Student: The target is a PAS/PAC sensor hybrid histidine kinase from Burkholderiaceae, possibly just one domain of it.
Target sequence: MTTVLFVDDHQDAADSLSAIATALGHHSAVAYDGASAVRLAAETAFDLIFLDVSLPDEDGRDTCERIRVGASQNATVIALTGYAEIRGTQEMQKFDDCFIKPLDIDELESLLNGRG
Starting binder, a minibinder of 80 residues: SEEERYDEKVRRIAELFYELVIEEAEDLDDEEFEEKLENAKRLMTFGFGILAPNAKNSEKIVDEVIERLREKYKEIKKNQ

Here is the predicted structure of the unmutated complex.
Amino acid sequence: MTTVLFVDDHQDAADSLSAIATALGHHSAVAYDGASAVRLAAETAFDLIFLDVSLPDEDGRDTCERIRVGASQNATVIALTGYAEIRGTQEMQKFDDCFIKPLDIDELESLLNGRG
Amino acid sequence: SEEERYDEKVRRIAELFYELVIEEAEDLDDEEFEEKLENAKRLMTFGFGILAPNAKNSEKIVDEVIERLREKYKEIKKNQ
Repeated sequence: MTTVLFVDDHQDAADSLSAIATALGHHSAVAYDGASAVRLAAETAFDLIFLDVSLPDEDGRDTCERIRVGASQNATVIALTGYAEIRGTQEMQKFDDCFIKPLDIDELESLLNGRG
Repeated sequence: SEEERYDEKVRRIAELFYELVIEEAEDLDDEEFEEKLENAKRLMTFGFGILAPNAKNSEKIVDEVIERLREKYKEIKKNQ
């Protein structure tokens, strides 16, 4: 069982992933912007955080950095991006991994079960 | 086949949503059940787009799951 946070400004997308994670037997929460994500991650120690890089209020990389200084400092943070080009590893260094949308359900389930 | 693989993923997602709705069904009245069913249909559709984007039979699978949910709900309420 994993405590997971889905951060995406597309609310139905975040809600769908959260519902699926819940049905798979995990504890799940959602945030729709960077500020809310940081607040939730400070209040609960998440094991896994899926973070859209393109958030309406701040850069997802800044959101990840702020999460790292709180209760969820040990969370695995995975960036989700719609951009085909991944700018150098320097810009993605704050994330533990990066997946290009769309994400496969088998990959989601594997990450929820075996993040290690 | 490629079509079977994509349909299988859509069926997996649909079954997860079936389980979510049925888990609470005993405690819902008819109006609440319809609201939960419509929300599940909407989220299921988004889930297909995120997690199984190339499926070709998603509408049929949704219709089958919705019908199964309505039948199961009636069965649950009959036993109350």
The structures and the verdicts on binding are all computed, and no experiment stands behind them.

Student: The first candidate makes one change, Ile50Leu, in the binder's helix 2. Both side chains are oily and equal in size, differing only in where they branch. What happens?

Tutor: Predicted affinity is essentially unchanged, so the parent sequence keeps Ile50. In the parent, Ile50 rests against the target's Ala13 and Leu17, while its backbone hydrogen-bonds with the backbone of target Leu103. Leu50 keeps all of that. The likely reason for the tie is that this oily spot accepts either branching pattern.

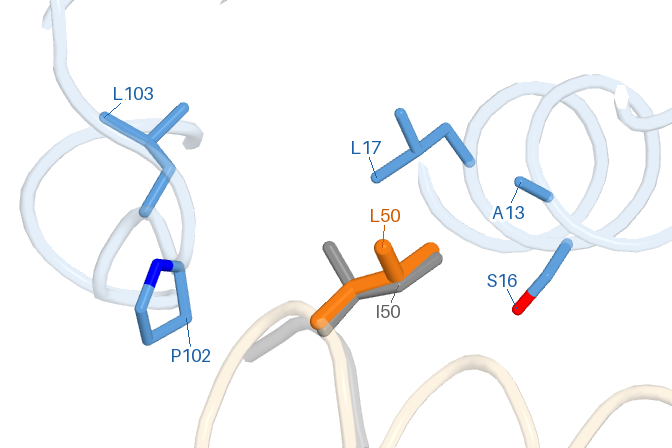
Close-up of Ile50Leu, with the old side chain gray, the new one orange and target residues, including Ala13, Leu17 and Leu103, blue. Only one of the repeated predictions is pictured each time, with dashes for its possible hydrogen bonds; only those that persist from model to model count as bonds in the text.

Student: Next is Leu20Ala/Phe46Ala/Gly47Glu. Two large oily side chains shrink, one in helix 1 and one in helix 2, and a glycine in helix 2 gains a long acidic side chain. How does the candidate fare?

Tutor: It is predicted to bind far more weakly, and the parent sequence stands. In the parent, Leu20 packs against target Ala19 and Ala23, Phe46 covers target Asp12, and Gly47 lies close to target Ser16 and Ile20. With all three changes the model no longer settles on a trustworthy arrangement, so there are no new contacts to interpret. Lost oily surface and an added charge could both contribute, but this candidate cannot say which change matters most.

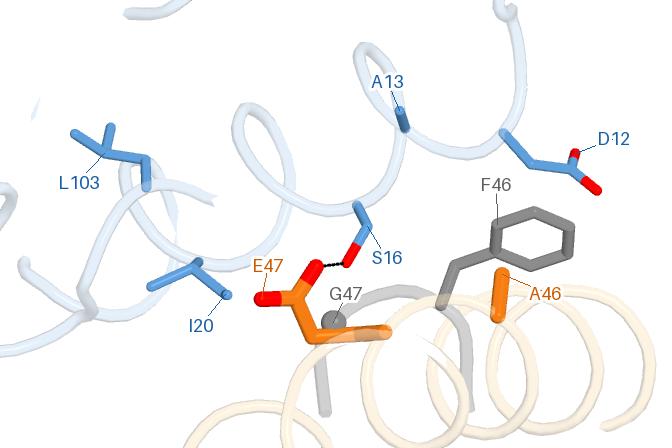
Close-up of Gly47Glu and Phe46Ala, with target residues including Asp12, Ser16 and Ile20.

Student: Now three changes in helix 1: Arg12Phe/Ile13Ala/Phe17Tyr. A positive charge becomes an aromatic ring, an oily side chain shrinks, and a phenylalanine gains a hydroxyl. Better or worse?

Tutor: The modelled interface deteriorates badly, and none of the three is kept. Arg12 had salt bridges to target Asp106 and Glu109; Phe12 has only a faint contact with target Asp12. Ile13 packed on target Ile105, whereas Ala13 has no lasting contact. Phe17 sat on target Ala19 and Ile20, and Tyr17 hydrogen-bonds to target Ser16 instead. The whole binder also shifts, costing Lys9 its salt bridge to target Asp104. Losing charge pairing and oily contact together plausibly hurts, though the shares cannot be separated.

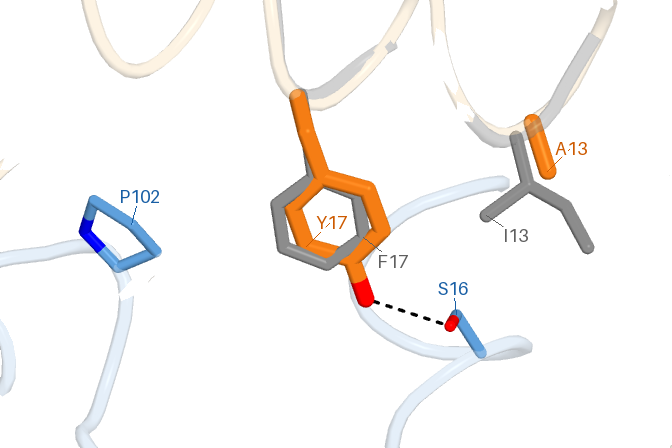
Close-up of Phe17Tyr and Ile13Ala, the old binder laid onto the new pose, with target Ser16 and Pro102.

Student: The next candidate is Arg5Ser/Gly49Leu/Ile50Met. Position 5 is in a loop, and the other two are in helix 2. What do the predictions say?

Tutor: This one is predicted to bind more tightly, by a plain margin. All three changes are carried forward, so the parent sequence now has Ser5, Leu49 and Met50. The contacts hardly account for the gain. Neither Arg5 nor Ser5 touches the target steadily, and position 49 only grazes target Pro102 before and after. Met50 keeps Ile50's packing on target Ala13 and Leu17 and the backbone pairing with target Leu103. The credit belongs to the set, not to any one member.

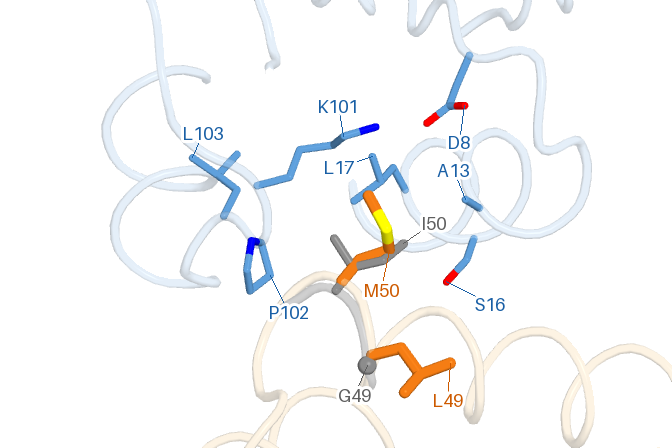
Close-up of Ile50Met and Gly49Leu, with target residues including Ala13, Leu17, Pro102 and Leu103.

Student: Back in helix 1, take Lys9Ala/Glu19Asp/Leu20Phe: a charge removed, an acid shortened, and a leucine swapped for an aromatic ring.

Tutor: Predicted affinity is lower, so the parent sequence is unchanged. Lys9 had salt bridges to target Asp104 and Asp106 and packed on target Ile105; Ala9 only brushes that isoleucine. Glu19 had a slight contact with target Ala23, which Asp19 lacks. Leu20 packed on target Ala19 and Ala23, while Phe20 keeps only Ala19. Phe17 does pick up target Ser16. Removing a positive charge that faces acids is a reasonable suspect, but three changes came together and the cause stays open.

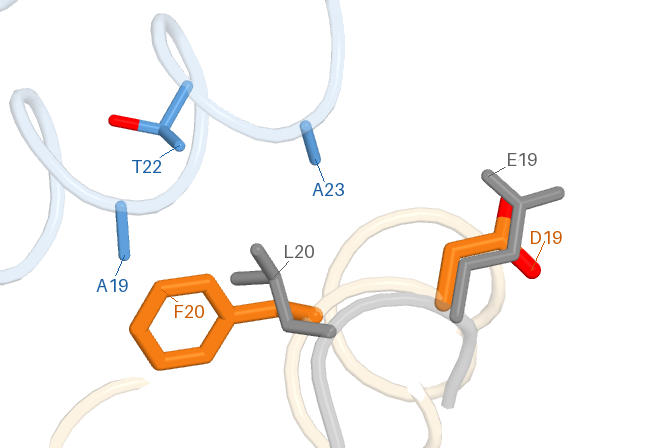
Close-up of Leu20Phe and Glu19Asp, with target Ala19, Thr22 and Ala23.

Student: What if Met50 in helix 2 becomes Phe, a flexible chain traded for a rigid ring?

Tutor: Predicted binding is weaker, and Met50 remains. Met50 packs on target Ala13 and Leu17. Phe50 still meets Ala13 but exchanges Leu17 for target Lys101, while the backbone pairing with target Leu103 survives. Being oily is evidently not enough here. A bulky, stiff ring probably fits this spot less well than the slimmer chains of Ile, Leu or Met.

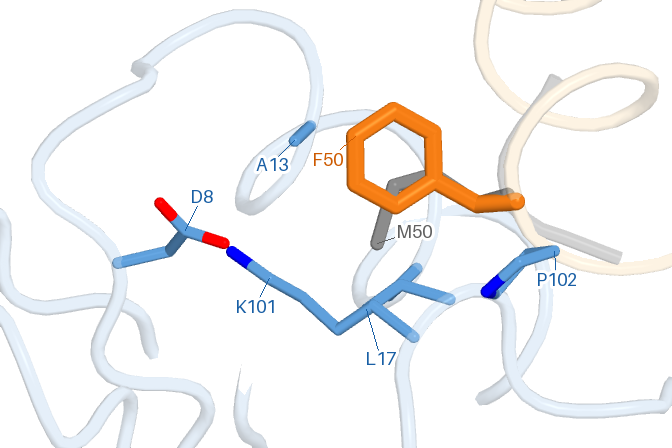
Close-up of Met50Phe, with target residues including Ala13, Leu17, Lys101 and Pro102.

Student: Phe46Ala now comes alone, cutting an aromatic side chain in helix 2 down to a methyl group.

Tutor: Predicted affinity barely moves, and the parent sequence keeps Phe46. The phenylalanine packs on target Asp12 and Ala13; Ala46 still touches Asp12. A ring beside an acidic residue may earn little, which would explain why trimming it costs so little. It also suggests that Phe46Ala was not the main problem in the earlier triple change containing it.

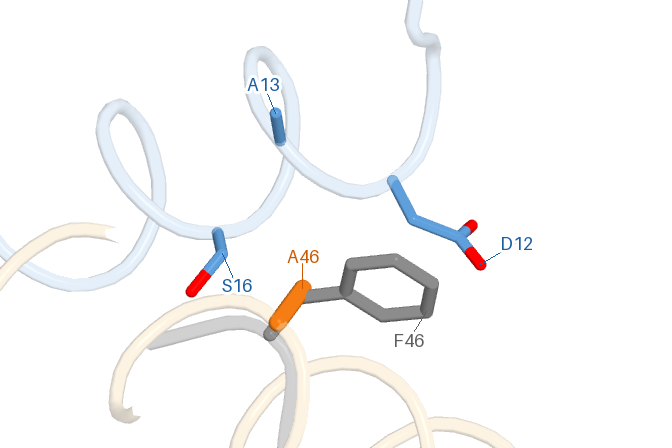
Close-up of Phe46Ala, with target Asp12, Ala13 and Ser16.

Student: At position 20 in helix 1, Leu20Tyr brings in a ring with a hydroxyl. Does the target accept it?

Tutor: Not well: the modelled interface deteriorates, and Leu20 stays. Leu20 packs on both target Ala19 and target Ala23, but Tyr20 holds only Ala19. The small alanines probably suit a compact oily side chain better than a larger, partly polar one.

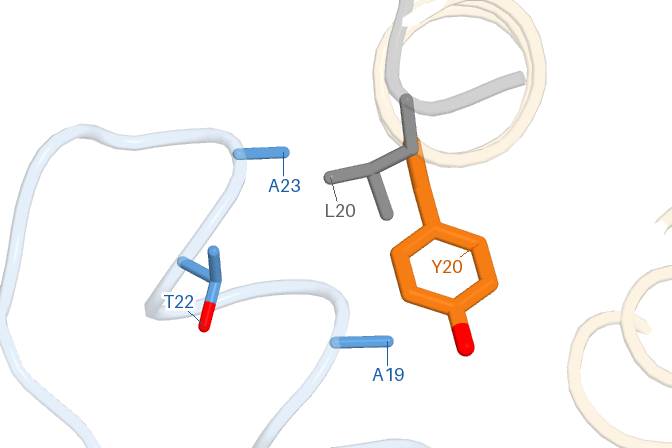
Close-up of Leu20Tyr, with target Ala19, Thr22 and Ala23.

Student: Gly47Asp puts a short acidic side chain on the helix 2 glycine. What follows?

Tutor: The candidate is predicted to bind far more weakly, so the glycine is retained. In the current parent, the backbone of Gly47 hydrogen-bonds to target Ser16. Asp47 also hydrogen-bonds to Ser16, yet the backbone hydrogen bond from neighbouring Leu43 to that serine disappears, as does the salt bridge between Lys9 and target Asp106. One new polar contact does not make up for the disruption. A likely reason is that the interface has little room for a side chain here.

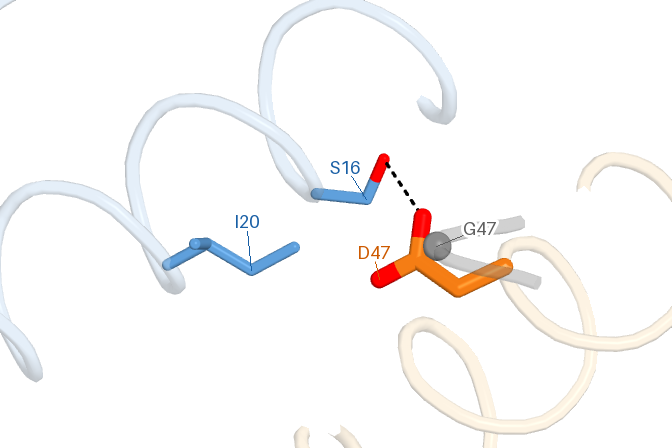
Close-up of Gly47Asp, with target Ser16 and Ile20.

Student: Leu43Lys, also in helix 2, replaces an oily side chain with a long, positively charged one.

Tutor: Predicted binding is about level, and the parent sequence keeps Leu43. Leu43 packs on target Asp12, Asp15 and Ser16; Lys43 packs on target Asp15 and Ala19. Both keep the backbone hydrogen bond to Ser16. Farther away, Lys9 and Arg12 lose salt bridges to target Asp104 and Asp106 respectively, while Tyr6 gains a hydrogen bond to Asp104. Lysine is probably tolerated because its chain is partly oily and its charge suits nearby acids.

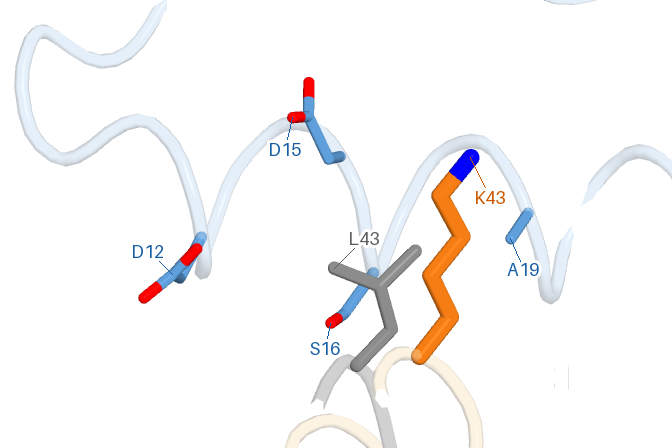
Close-up of Leu43Lys, with target Asp12, Asp15, Ser16 and Ala19.

Student: Arg12Tyr tests a single change at position 12 in helix 1, giving up a positive charge for a polar ring.

Tutor: There is no real difference in predicted affinity, and Arg12 remains. Arg12 makes salt bridges to target Asp106 and Glu109. Tyr12 gives those up but packs on target Ile105 and Glu109 and hydrogen-bonds to Glu109. Tyrosine plausibly breaks even because it offers both an oily face and a polar group. Phe12, seen earlier only alongside other changes, has no such polar group.

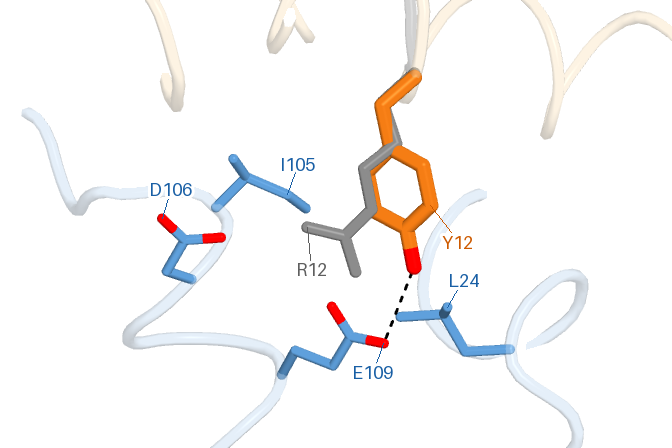
Close-up of Arg12Tyr, with target Leu24, Ile105, Asp106 and Glu109.

Student: Leu20Phe appeared earlier in a group. How does it do by itself?

Tutor: Predicted binding is weaker, and Leu20 is kept. Phe20 leaves target Ala19 and Ala23 and packs on target Thr22. Other contacts rearrange too: Ile13 gains target Ile20, but Arg42 no longer packs on target Asp12. As with Tyr20, the larger ring appears to suit the alanine surface less than leucine does. Phe20 may therefore explain part of the earlier group's loss, while Lys9Ala and Glu19Asp remain untested alone.

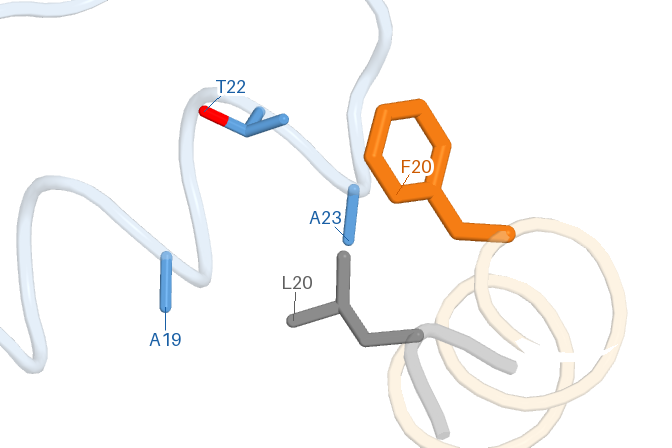
Close-up of Leu20Phe on its own, with target Ala19, Thr22 and Ala23.

Student: Now Ile13Asp, which places a negative charge in helix 1 where an oily side chain was.

Tutor: The predicted loss is large, and the parent sequence stays put. Ile13 packs on target Ile105. With Asp13 the model finds no reliable placement for the binder, so its contacts cannot be read. An acidic group set against an oily neighbour is a poor match, which is the probable reason.

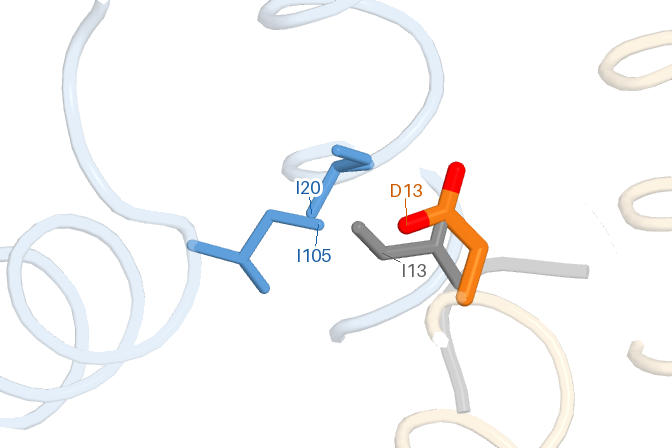
Close-up of Ile13Asp, with target Ile20 and Ile105.

Student: Gly47Val gives the glycine position an oily side chain without any charge. Does that change the picture?

Tutor: No, it is predicted to bind far more weakly, and Gly47 is retained. The backbone hydrogen bonds from positions 47 and 43 to target Ser16 are both gone, and Val47 only skims target Ser16 and Ile20. Met50 also swaps target Ala13 and Leu17 for Pro102. Since uncharged Val fails as Asp does, bulk is the likelier common problem, with charge not required to cause it.

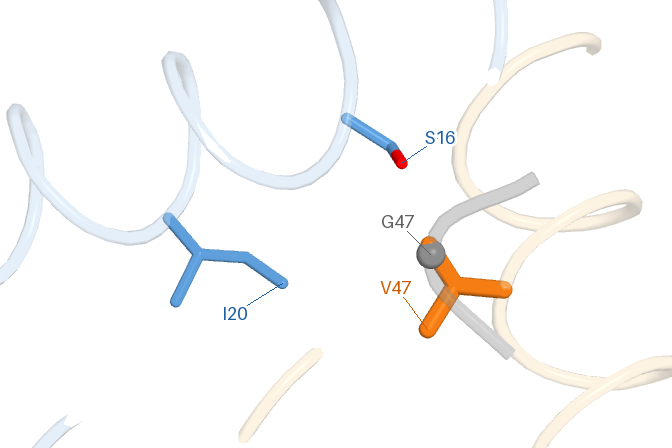
Close-up of Gly47Val, with target Ser16 and Ile20.

Student: Arg42Lys keeps the positive charge in helix 2 but changes the group carrying it.

Tutor: Predicted affinity holds steady, and Arg42 stays. Either residue packs on target Asp12 and forms a salt bridge with it. The positive charge seems to be what counts, more than which side chain supplies it.

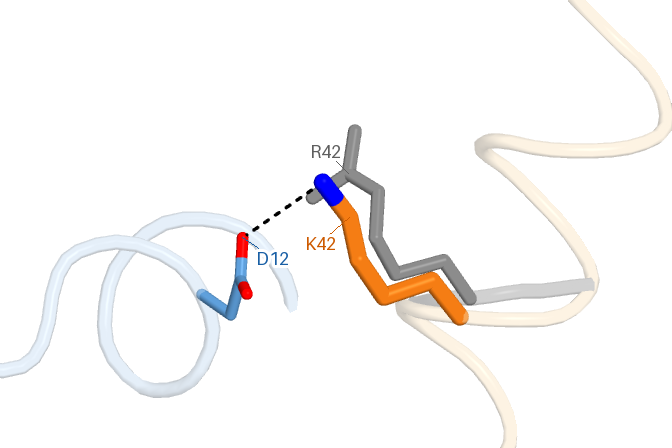
Close-up of Arg42Lys, with target Asp12.

Student: Then there is Leu49Val, a slightly smaller oily side chain in helix 2.

Tutor: The two are predicted to bind about equally well, so Leu49 is left in place. Both side chains come only marginally near target Pro102. With so little contact to lose, a small change in size would be expected to matter little.

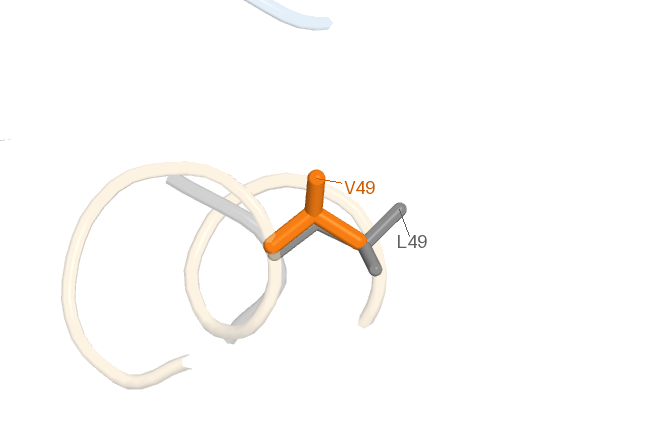
Close-up of Leu49Val, where no target residue is close enough to be drawn.

Student: Leu51Asp replaces an oily residue in helix 2 with an acid. What does the model make of it?

Tutor: The modelled interface deteriorates severely, and Leu51 remains. Leu51 packs on target Leu17, Ile20, Leu103, Ile105 and Leu108, and its backbone pairs with that of Ile105. Asp51 loses this oily packing and lies near target Asp104, another negative charge. Lys9 gains a salt bridge to target Glu109 but loses the one to Asp104. A charge that is both surrounded by oily residues and close to a like charge is a convincing explanation.

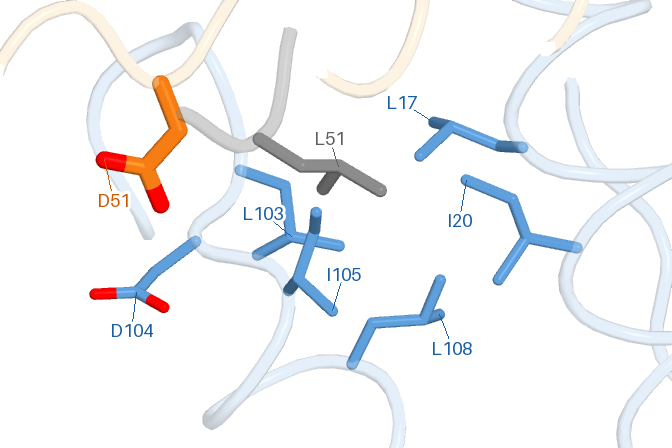
Close-up of Leu51Asp, with target residues including Leu17, Ile20, Asp104, Ile105 and Leu108.

Student: At the same position, Leu51Ile stays oily and only moves the branch point.

Tutor: It is predicted to bind more tightly, again by a plain margin, and Ile51 joins the parent sequence. The contacts do not clearly explain why. Ile51 packs on fewer target residues, Ile20 and Ile105, and keeps the backbone pairing with Ile105. Elsewhere, Tyr6 gains target Ile105 and Ile13 gains target Ile20 and Leu24, but salt bridges from Lys9 to Asp104 and from Arg12 to Asp106 are lost. Better oily packing in helix 1 may help, though that is tentative.

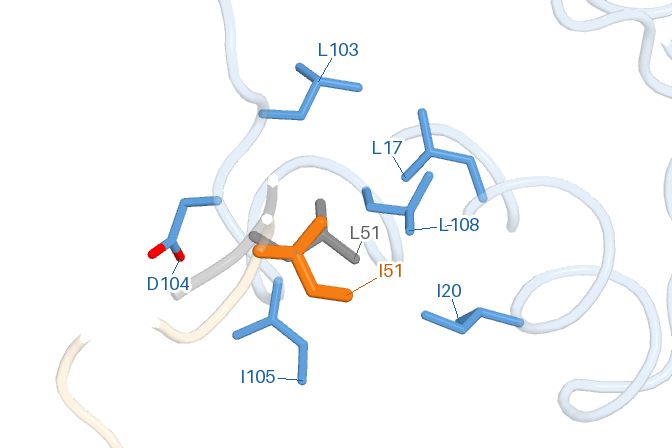
Close-up of Leu51Ile, with target residues including Leu17, Ile20, Leu103, Ile105 and Leu108.

Student: And Ile13Arg, a long positive side chain at the helix 1 position where Asp was tried?

Tutor: Predicted binding is far weaker, and Ile13 is kept. In the present parent, Ile13 packs on target Ile20, Leu24 and Ile105. Arg13 leaves the model without a dependable pose, so no replacement contacts can be described. Since either sign of charge fails here, the oily surroundings are the probable reason.

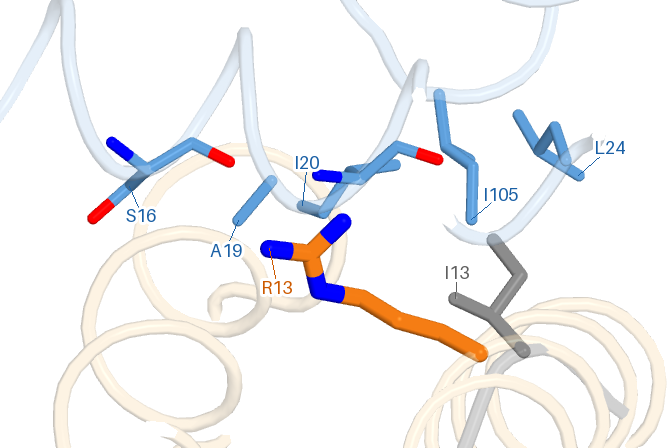
Close-up of Ile13Arg, the variant laid onto the earlier design's pose, with target residues including Ile20, Leu24 and Ile105.

Student: Which sequence comes out best overall, then?

Tutor: The best is the parent sequence as it now stands, with Arg5Ser, Gly49Leu, Ile50Met and Leu51Ile relative to the start. Its predicted binding is far stronger than the starting binder's, and its modelled interface is a confident one.
Final binder: SEEESYDEKVRRIAELFYELVIEEAEDLDDEEFEEKLENAKRLMTFGFLMIAPNAKNSEKIVDEVIERLREKYKEIKKNQ

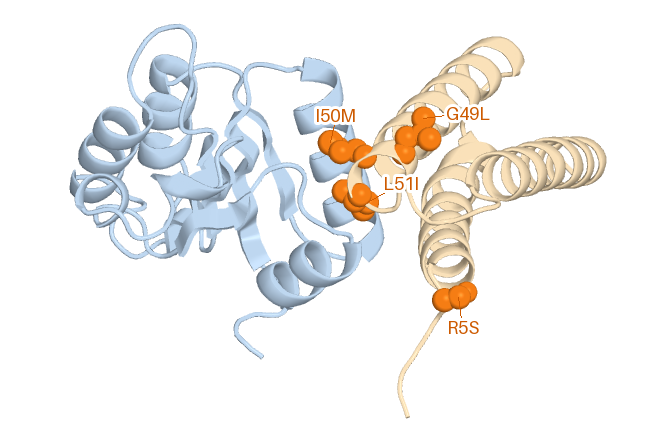
The whole final complex, target pale blue and binder pale orange, with the side chains that differ from the start as orange spheres.

Student: So what does this target want from a binder?

Tutor: The predictions favor an oily core edged with positive charge. At the core, position 13 wants an oily side chain such as Ile, facing target Ile20, Leu24 and Ile105; Asp and Arg both fail badly. Position 51 also needs to be oily, with Ile preferred to Leu and Asp to be avoided. Position 50 suits a slim oily chain rather than Phe. Position 20 favors Leu over Phe or Tyr. Leu16 and Phe17 add oily contacts, but Leu16 was never changed and Phe17 only within a group.

Student: And around the edge?

Tutor: Position 42 wants a positive charge for target Asp12, from Arg or Lys. Position 12 can use Arg or Tyr near target Glu109. Lys9 faces target acids and looks worth keeping, though its removal was never tested alone. Position 47 is best left as glycine, because Asp and Val each cost a great deal by themselves. Positions 43, 46 and 49 are more forgiving: Lys, Ala and Val, respectively, make little difference there. Above all, the predictions advise against placing charge in the oily core or bulk at Gly47.